The target is a Knr4/Smi1-like domain-containing protein from Pseudomonadota.

Target sequence: MPSIPNEYINYVRTKGAFEGLTRDETEPGYVALWPLEELTKNNADIEIEMYAPGFVAFGGNGGGEVLAFDATGAVFMLPLIGMESKYATRIAEDFKELTTRFEI

Starting nanobody, numbered sequentially along the chain: EVQLVESGGGLVKPGGSLRLSCAASGFIFHLWSMAWFRQAPGKEREFVSAITTLGTTFYADSVKGRFTISRDNAKNSLYLQMNSLRAEDTAVYYCARVVDFDVRYLELTADYWGQGTLVTVSS

Co-folded model of the target and the binder:
């Protein structure tokens, strides 16, 4: 699995795990970030190393998809059902860009 | 395999209360949004309430202030506390696992449903 970007770690430590809408119909529409202490367990539970190697999950949209980083820190969505790397869809350049979409 | 088993339905007088439960198994419960739907005889199934993975709740206008959805991730269970029941609340109530939830418009798709539990509100 790729390392979790420092931008994510710092965000969750200082602002907490965001849950809410994204603005103006931007993807993913709804975000639930995972607390840092849940990252390892949740990634193991979904077996991401087996089904989508090259990704590490950090949150979800609450409706059957997870948010994940690739090795470069770009943000993707992956389906929980039938997860494969080829179904990954890039939605943001990095975590910082994704956070500009959060409706706070 | 995914299983959702509802319980707690029954006969209750108008103004009464019931608590529905849904026992979930066969999937990682805490990673999924969950919902209650209901279907009255001769009507289409309609949304009642939903709860996200982090505990944010949503309600149909017809039940706001009377119904409370909750979940216990440690017990893989979903609940619906129904207060101030009315005759029009009579329906089969279904537990559902959400696969697509546009919270902005309350548009939900579910891929698994329980067998349902009957709630009858009658004098």
């Amino acid at each position: 699995m790729p390392s979790i970007p420092n931008e994510y770690i710092n965000y969750v430590r200082t602002k907490g795990a965001f849950e809410g809408l994204t603005r103006d119909e931007t993807e993913p529409g709804y975000v639930a970030l995972w607390p840092l202490e849940e990252l390892t367990k949740n990634n193991a539970d979904i077996e991401i190393e087996m089904y989508a190697p090259g990704f590490v999950a950090f949150g979800g949209n609450g409706g059957g998809e997870v948010l994940a980083f690739d090795a470069t820190g770009a943000v993707f969505m992956l389906p929980l059902i039938g997860m494969e790397s080829k179904y990954a869809t890039r939605i943001a350049e990095d975590f910082k860009e994704l956070t500009t979409r959060f409706e706070i | 395999e995914v299983q959702l088993v509802e319980s707690g339905g029954g006969l209750v007088k108008p103004g009464g209360s019931l608590r529905l439960s849904c026992a979930a198994s066969g999937f990682i419960f805490h990673l999924w949004s969950m919902a209650w739907f209901r279907q009255a005889p001769g009507k289409e199934r309609e949304f009642v309430s939903a709860i996200t993975t982090l505990g944010t709740t949503f309600y149909a206008d017809s039940v706001k202030g009377r119904f409370t959805i909750s979940r216990d991730n440690a017990k893989n269970s979903l609940y619906l506390q129904m207060n101030s029941l009315r005759a029009e609340d009579t329906a089969v109530y279904y537990c559902a696992r959400v696969v697509d939830f546009d919270v902005r418009y309350l548009e939900l798709t579910a891929d698994y449903w329980g067998q349902g539990t009957l709630v009858t509100v009658s004098s």

All structures and binding outcomes here are computational predictions, and none comes from an assay.

## Variant 1

Problem: Are T56S and V103L, made together in the starting binder, favourable for binding?

Solution: They are predicted to be neutral. In CDR2, serine keeps threonine's hydroxyl and its hydrogen bond to target E19. In CDR3, leucine rests against target L21 and Y30 as valine does. The starting design remains the current lead.

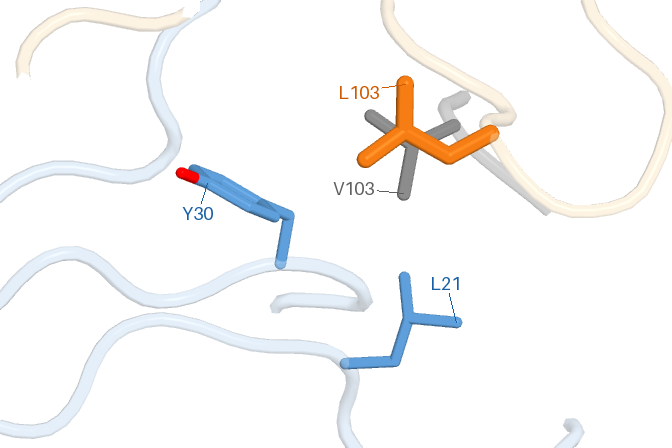
V103L beside target L21 and Y30, with the old side chain gray, the new one orange and the target's residues blue. Throughout, dashed lines are the polar contacts of just the one model drawn; only those that persist from model to model count as bonds in the text.

## Variant 2

Problem: If you try W32Y and Y105R, what outcome do you anticipate?

Solution: Essentially no change in predicted binding, so neither is kept. In CDR1, W32 covers target G64, L80 and I81. The smaller tyrosine keeps only L80, which binder L31 now also reaches. In CDR3, R105 gives up the hydrogen bond from Y105 to target E25. These losses appear to be minor or offset.

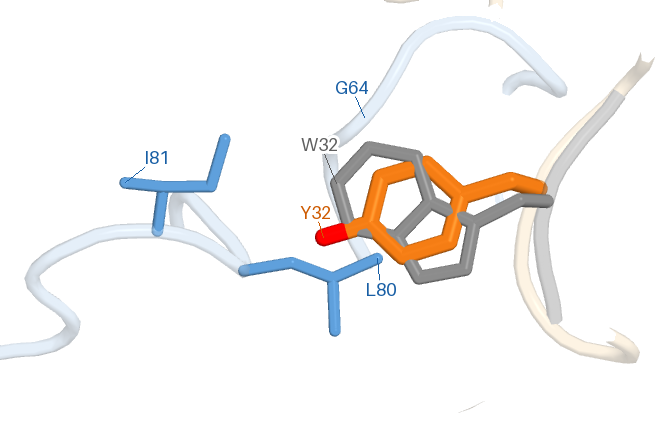
W32Y with target G64, L80 and I81.

## Variant 3

Problem: Categorise I28T with T56S: affinity-enhancing, affinity-reducing or affinity-neutral.

Solution: Affinity-neutral in the model, leaving the current lead unchanged. Position 28 in CDR1 lies against target D45 as either isoleucine or the more polar threonine, and binder S56 again preserves the hydrogen bond to target E19.

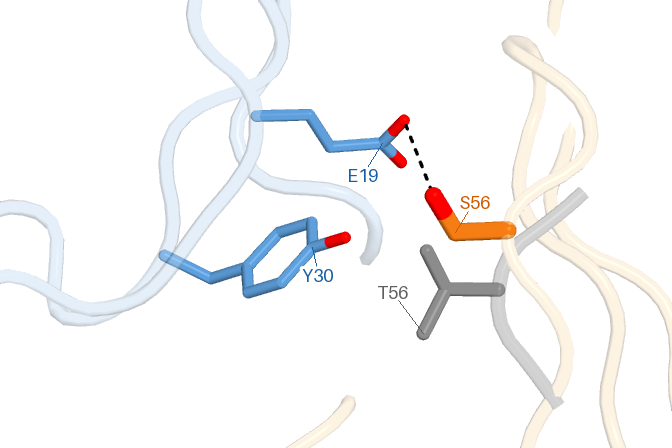
T56S with target E19 and Y30.

## Variant 4

Problem: Would a variant with I28P and V99I be preferred over the current lead?

Solution: Yes, it is predicted to bind better. In CDR3, V99 only grazes target G63, G64 and I81, whereas isoleucine, one carbon larger, settles against I81. In CDR1, proline largely withdraws from target D45. The gain could come from added hydrophobic contact, a stiffer CDR1 or both. This becomes the current lead, and both substitutions carry forward.

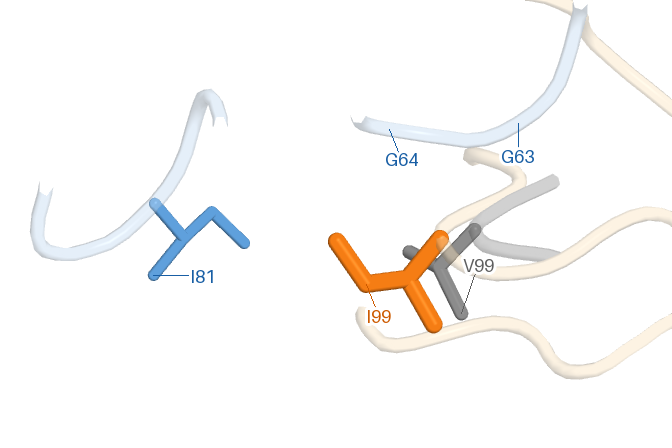
V99I with target G63, G64 and I81.

## Variant 5

Problem: Tell me if S33H with I99T compromises binding.

Solution: Yes, predicted binding is severely compromised. In CDR1, S33 hydrogen-bonds to the backbone of target G62, while the bulkier histidine merely leans on that residue. Binder T99 loses target I81 and only brushes G63 and G64, and binder T52 comes off target Y30. Either substitution could be responsible, and neither is kept.

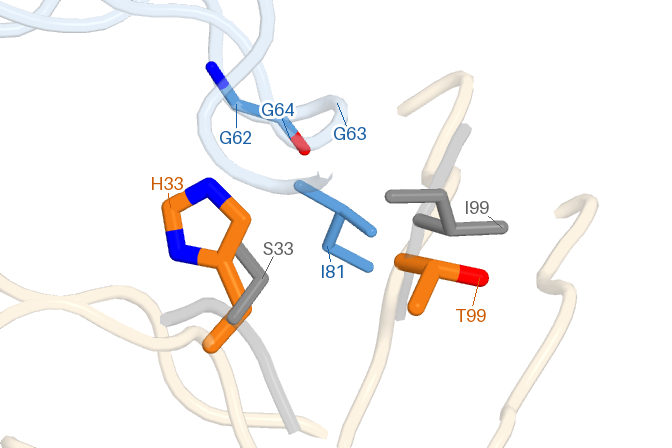
S33H and I99T with target G62, G63, G64 and I81.

## Variant 6

Problem: Could you say whether D100K with V103R is a favourable change?

Solution: No, it is predicted to be very unfavourable. In CDR3, K100 loses aspartate's faint contact with target G63, and R103 keeps target Y30 but loses L21. A charged side chain plausibly suits that hydrophobic patch poorly, though the charge reversal at 100 may also matter. Elsewhere, binder T52 leaves target Y30, binder W32 gains target G63, and binder I99 trades target I81 for a backbone hydrogen bond with G64.

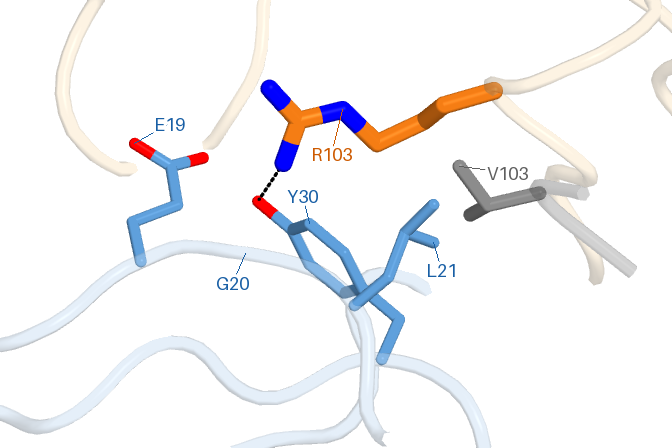
V103R with target E19, G20, L21 and Y30.

## Variant 7

Problem: What would you expect from L54F with V103L?

Solution: A steep decline in predicted binding. In CDR2, L54 touches target E19 and A32, and phenylalanine extends this to L33, W34 and P35. Binder L103 retains valine's partners and is tolerated in variant 1, so suspicion falls on L54F. The extra contacts do not explain the decline, but the ring may be too bulky to sit comfortably.

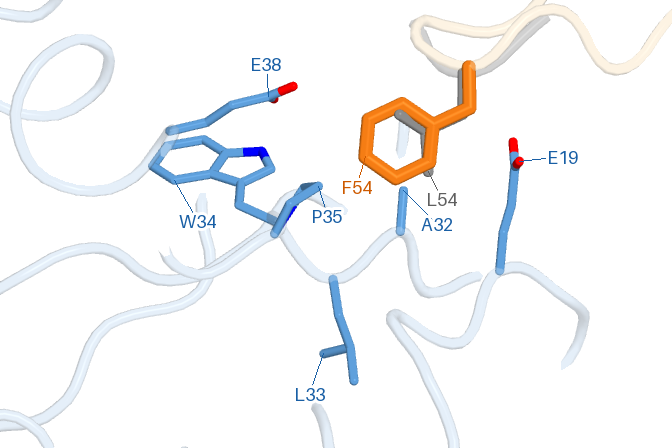
L54F with target E19, A32, L33, W34 and P35.

## Variant 8

Problem: Is L31W with T53V affinity-enhancing, affinity-reducing or affinity-neutral?

Solution: Strongly affinity-reducing, by prediction. In the current lead, L31 in CDR1 nestles against target W34 and N42, while T53 in CDR2 skims target A32. The variant cannot be placed reliably on the target, so its contacts are unknown. Crowding by tryptophan and loss of threonine's hydroxyl are both possible causes.

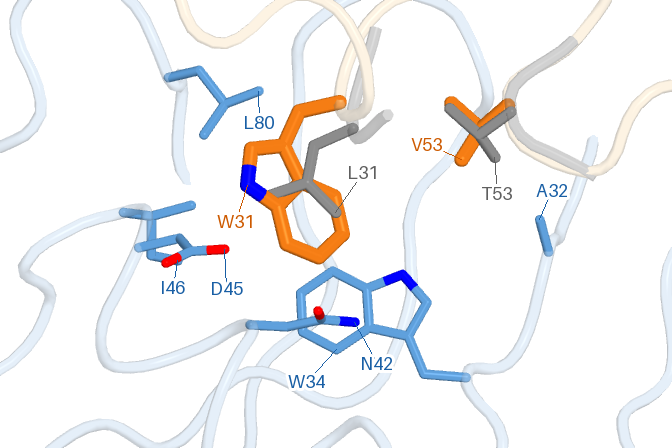
L31W and T53V with target A32, W34, N42 and nearby residues.

## Variant 9

Problem: Would D100T with D111P engage the target better than the current lead?

Solution: No, the current lead is predicted to bind far better. Its CDR3 residues D100 and D111 make only glancing contact with target G63 and I81 respectively, which explains little, and the variant has no dependable bound model. Removing both charges and introducing a rigid proline may alter the loop's shape.

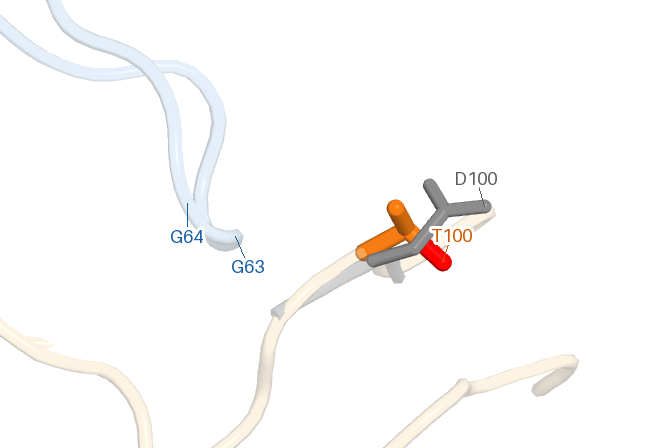
D100T with target G63 and G64.

## Variant 10

Problem: Does I99P with R104Y compromise binding?

Solution: Yes, computed binding falls sharply. In CDR3, R104 lies along target L21, hydrogen-bonds to the backbone of T22 and forms a salt bridge with target E103. Tyrosine lacks the charge for that bridge, while proline constrains the backbone where binder I99 meets target I81. The variant's placement is uncertain, so both explanations are inferences.

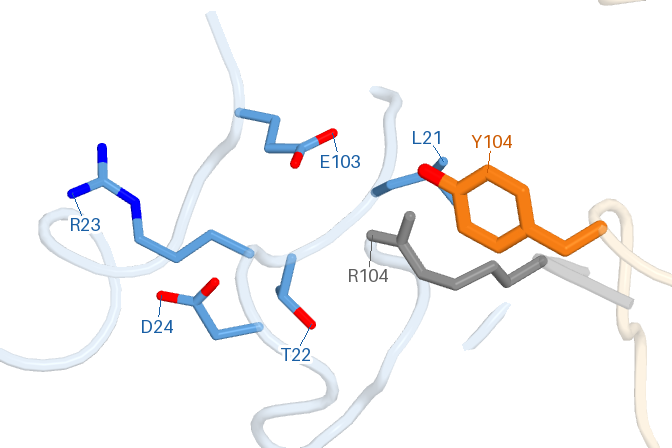
R104Y with target L21, T22 and E103.

## Variant 11

Problem: Is S33D with I99G favourable for binding the target?

Solution: No, the prediction is highly unfavourable, and no trustworthy complex emerges. Aspartate cannot ordinarily donate a hydrogen bond as serine can, which may cost binder position 33 its link to target G62. Glycine removes the side chain that meets target I81 and may loosen CDR3.

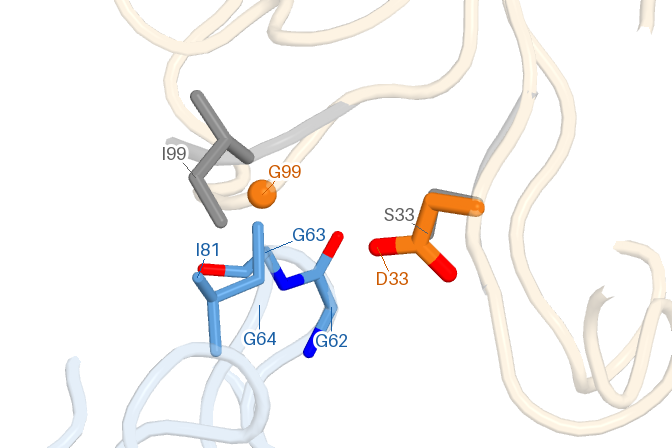
I99G and S33D laid onto the earlier design's pose, with target G62, G63, G64 and I81.

## Variant 12

Problem: If you try L54D and V103A, what happens to binding?

Solution: A large predicted decline. No reliable arrangement is found, but the old contacts suggest reasons. Binder L54 sits against target E19 and A32, so aspartate would bring two negative charges together. Alanine at binder position 103 may be too short to span target L21 and Y30.

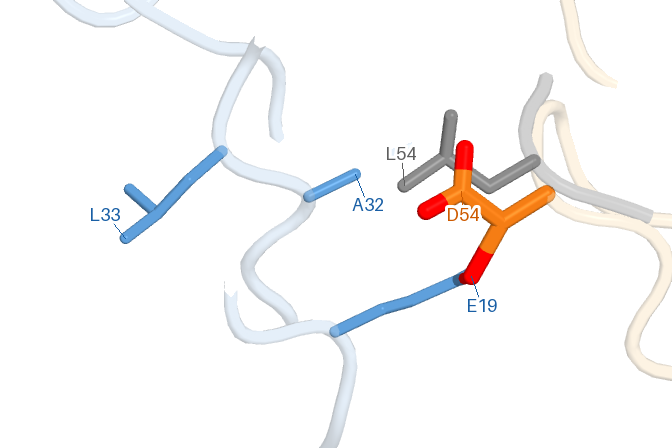
L54D with target E19, A32 and L33.

## Variant 13

Problem: Categorise W32N with R104T by its effect on affinity.

Solution: Greatly affinity-reducing in the model. Asparagine removes the broad ring that covers target L80 and I81. Threonine has neither arginine's reach toward target L21 and T22 nor its charge for target E103. Both sites probably suffer, although the variant's own contacts cannot be established.

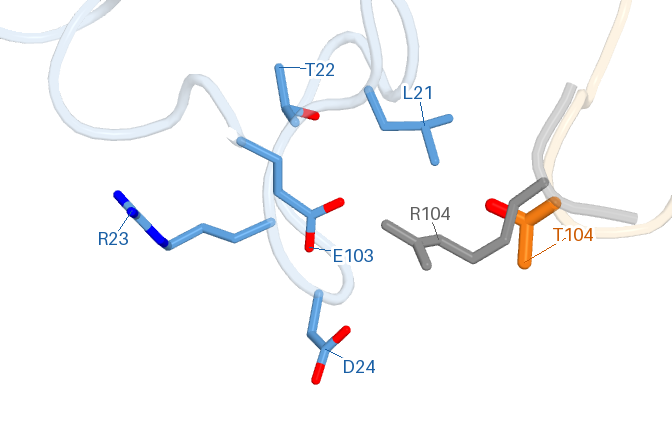
R104T with target L21, T22 and E103.

## Variant 14

Problem: Would H30N with R104K be preferred over the current lead?

Solution: No, the current lead is predicted to bind better. In CDR1, H30 hydrogen-bonds to target N42 and D45, while asparagine holds only N42. Binder K104 forms a salt bridge with target E25 but abandons L21, T22 and E103. Positive charge alone thus seems unable to reproduce the contacts of arginine's guanidinium group, though either substitution could cause the decline.

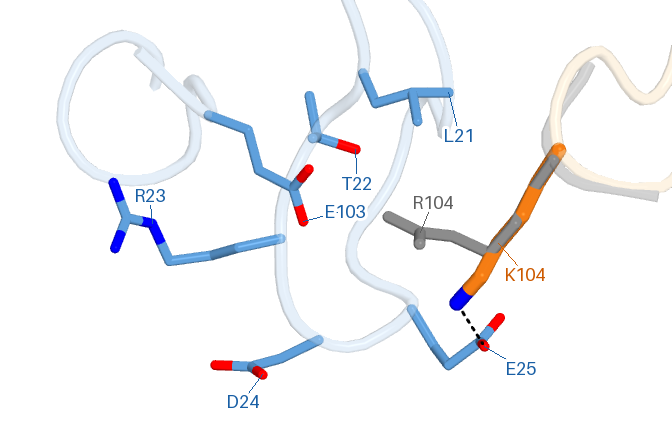
R104K with target L21, T22, E25 and E103.

## Variant 15

Problem: Tell me if I99L with R104Y compromises binding.

Solution: Yes, predicted binding is much weaker. Binder L99 exchanges contact with target I81 for a backbone hydrogen bond with G64. Binder Y104 rests on target E25 and loses arginine's links to L21, T22 and E103. R104Y also appears in variant 10, which makes it a suspect, but neither variant isolates it.

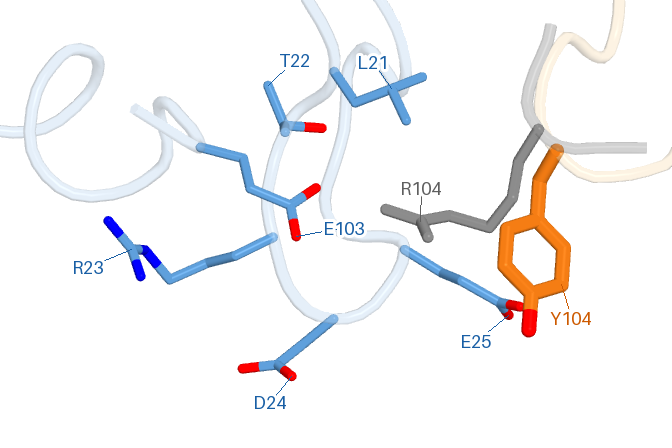
R104Y with target L21, T22, E25 and E103.

## Variant 16

Problem: Could you say whether L54A with T56S is a favourable change?

Solution: Yes, it is predicted to be highly favourable. Binder A54 still touches target E19 but releases A32, and binder S56 keeps the hydrogen bond to E19. Binder T52 gains a hydrogen bond to target Y30, while binder I99 swaps target I81 for a backbone hydrogen bond with G64.

Since T56S appears in two neutral variants, L54A is the likelier cause, though it is not tested alone. A small, uncharged residue may let CDR2 seat better, which fits the declines with phenylalanine and aspartate. Both substitutions carry forward into the new current lead.

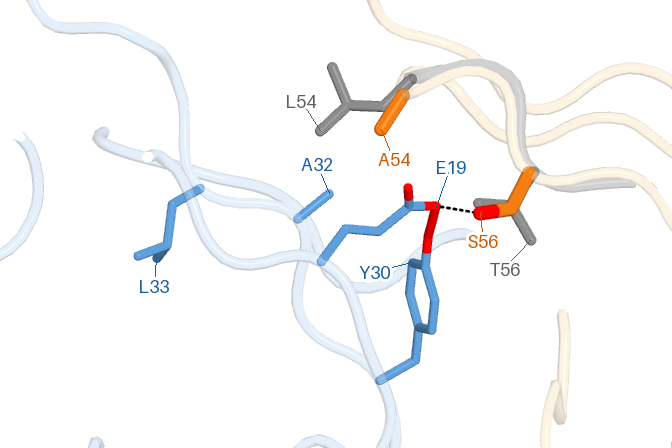
L54A and T56S with target E19, Y30, A32 and L33.

## Variant 17

Problem: What outcome do you anticipate from W32Y with S33G?

Solution: A marked, large decline in predicted binding, with no credible bound structure. In the current lead, W32 covers target G64, L80 and I81, and S33 bonds to target G62. W32Y is tolerated in variant 2, so glycine's missing hydroxyl or added flexibility is the likelier problem, although the surrounding sequence now differs.

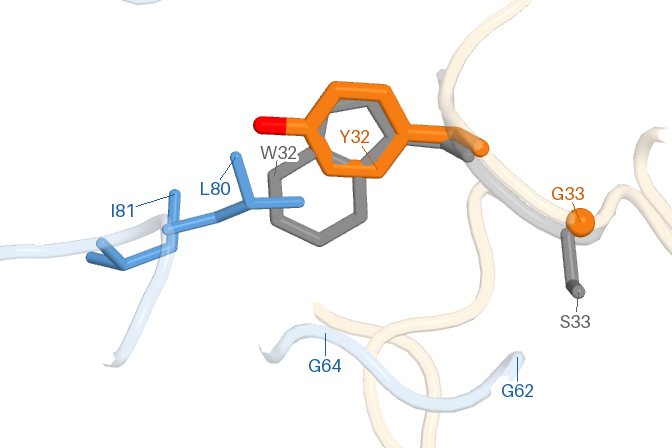
W32Y and S33G with target G62, G64, L80 and I81.

## Variant 18

Problem: Categorise S33P with S56G: affinity-enhancing, affinity-reducing or affinity-neutral.

Solution: Strongly affinity-reducing, as computed. Binder P33 touches target G63 but loses serine's hydrogen bond to G62, and binder G56 holds target E19 through its backbone instead of a hydroxyl. Binder F58 gains contact with target Y30, but binder T52 loses its hydrogen bond there. Binder W32 and R104 also lose target G64 and L21 respectively, suggesting a shift across the interface.

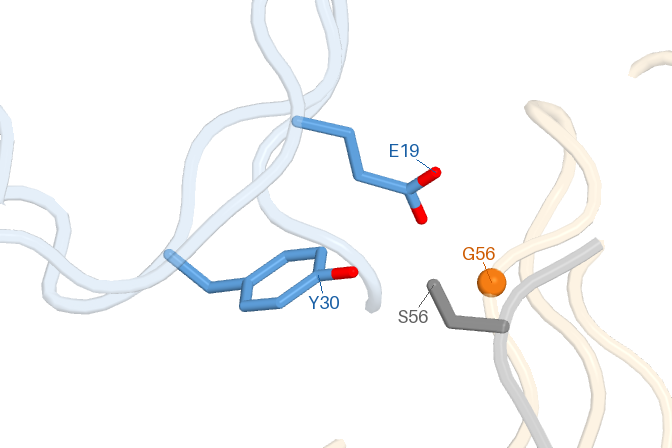
S56G with target E19 and Y30.

## What the predictions favour

Variant 16 is the best design overall. It carries I28P, L54A, T56S and V99I and is predicted to bind far better than the start.

Final sequence: EVQLVESGGGLVKPGGSLRLSCAASGFPFHLWSMAWFRQAPGKEREFVSAITTAGSTFYADSVKGRFTISRDNAKNSLYLQMNSLRAEDTAVYYCARVIDFDVRYLELTADYWGQGTLVTVSS

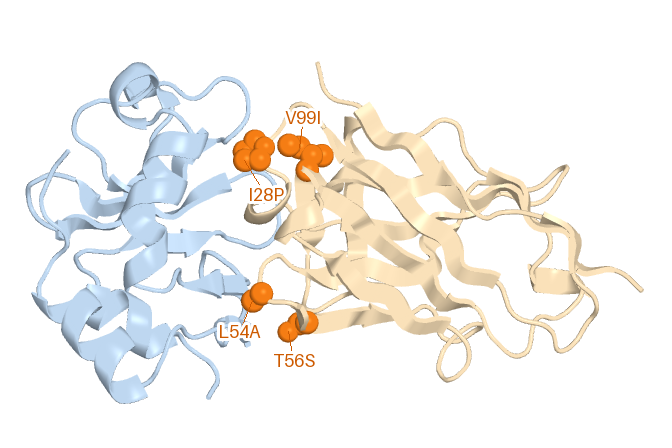
The whole final complex, with the target pale blue, the binder pale orange and side chains that differ from the start as orange spheres.

In CDR1, the predictions favour H30 for hydrogen bonds to target N42 and D45, L31 against target W34, an aromatic residue at 32 over target L80, and the small hydroxyl of S33 at the backbone of target G62. In CDR2, they favour hydroxyls at 52 and 56 for target E19, with a small, uncharged residue at 54.

In CDR3, they favour isoleucine at 99 beside target G64, F101 against target G62, and a medium-sized hydrophobic residue at 103 on target L21 and Y30. Arginine at 104 adds packing, a hydrogen bond and a salt bridge to target E103.

Because substitutions come in pairs, individual blame is uncertain. Still, the predictions argue against replacing binder S33 or R104, putting bulk or negative charge at 54, enlarging 31, shrinking or charging 103, and disturbing the CDR3 aspartates at 100 and 111.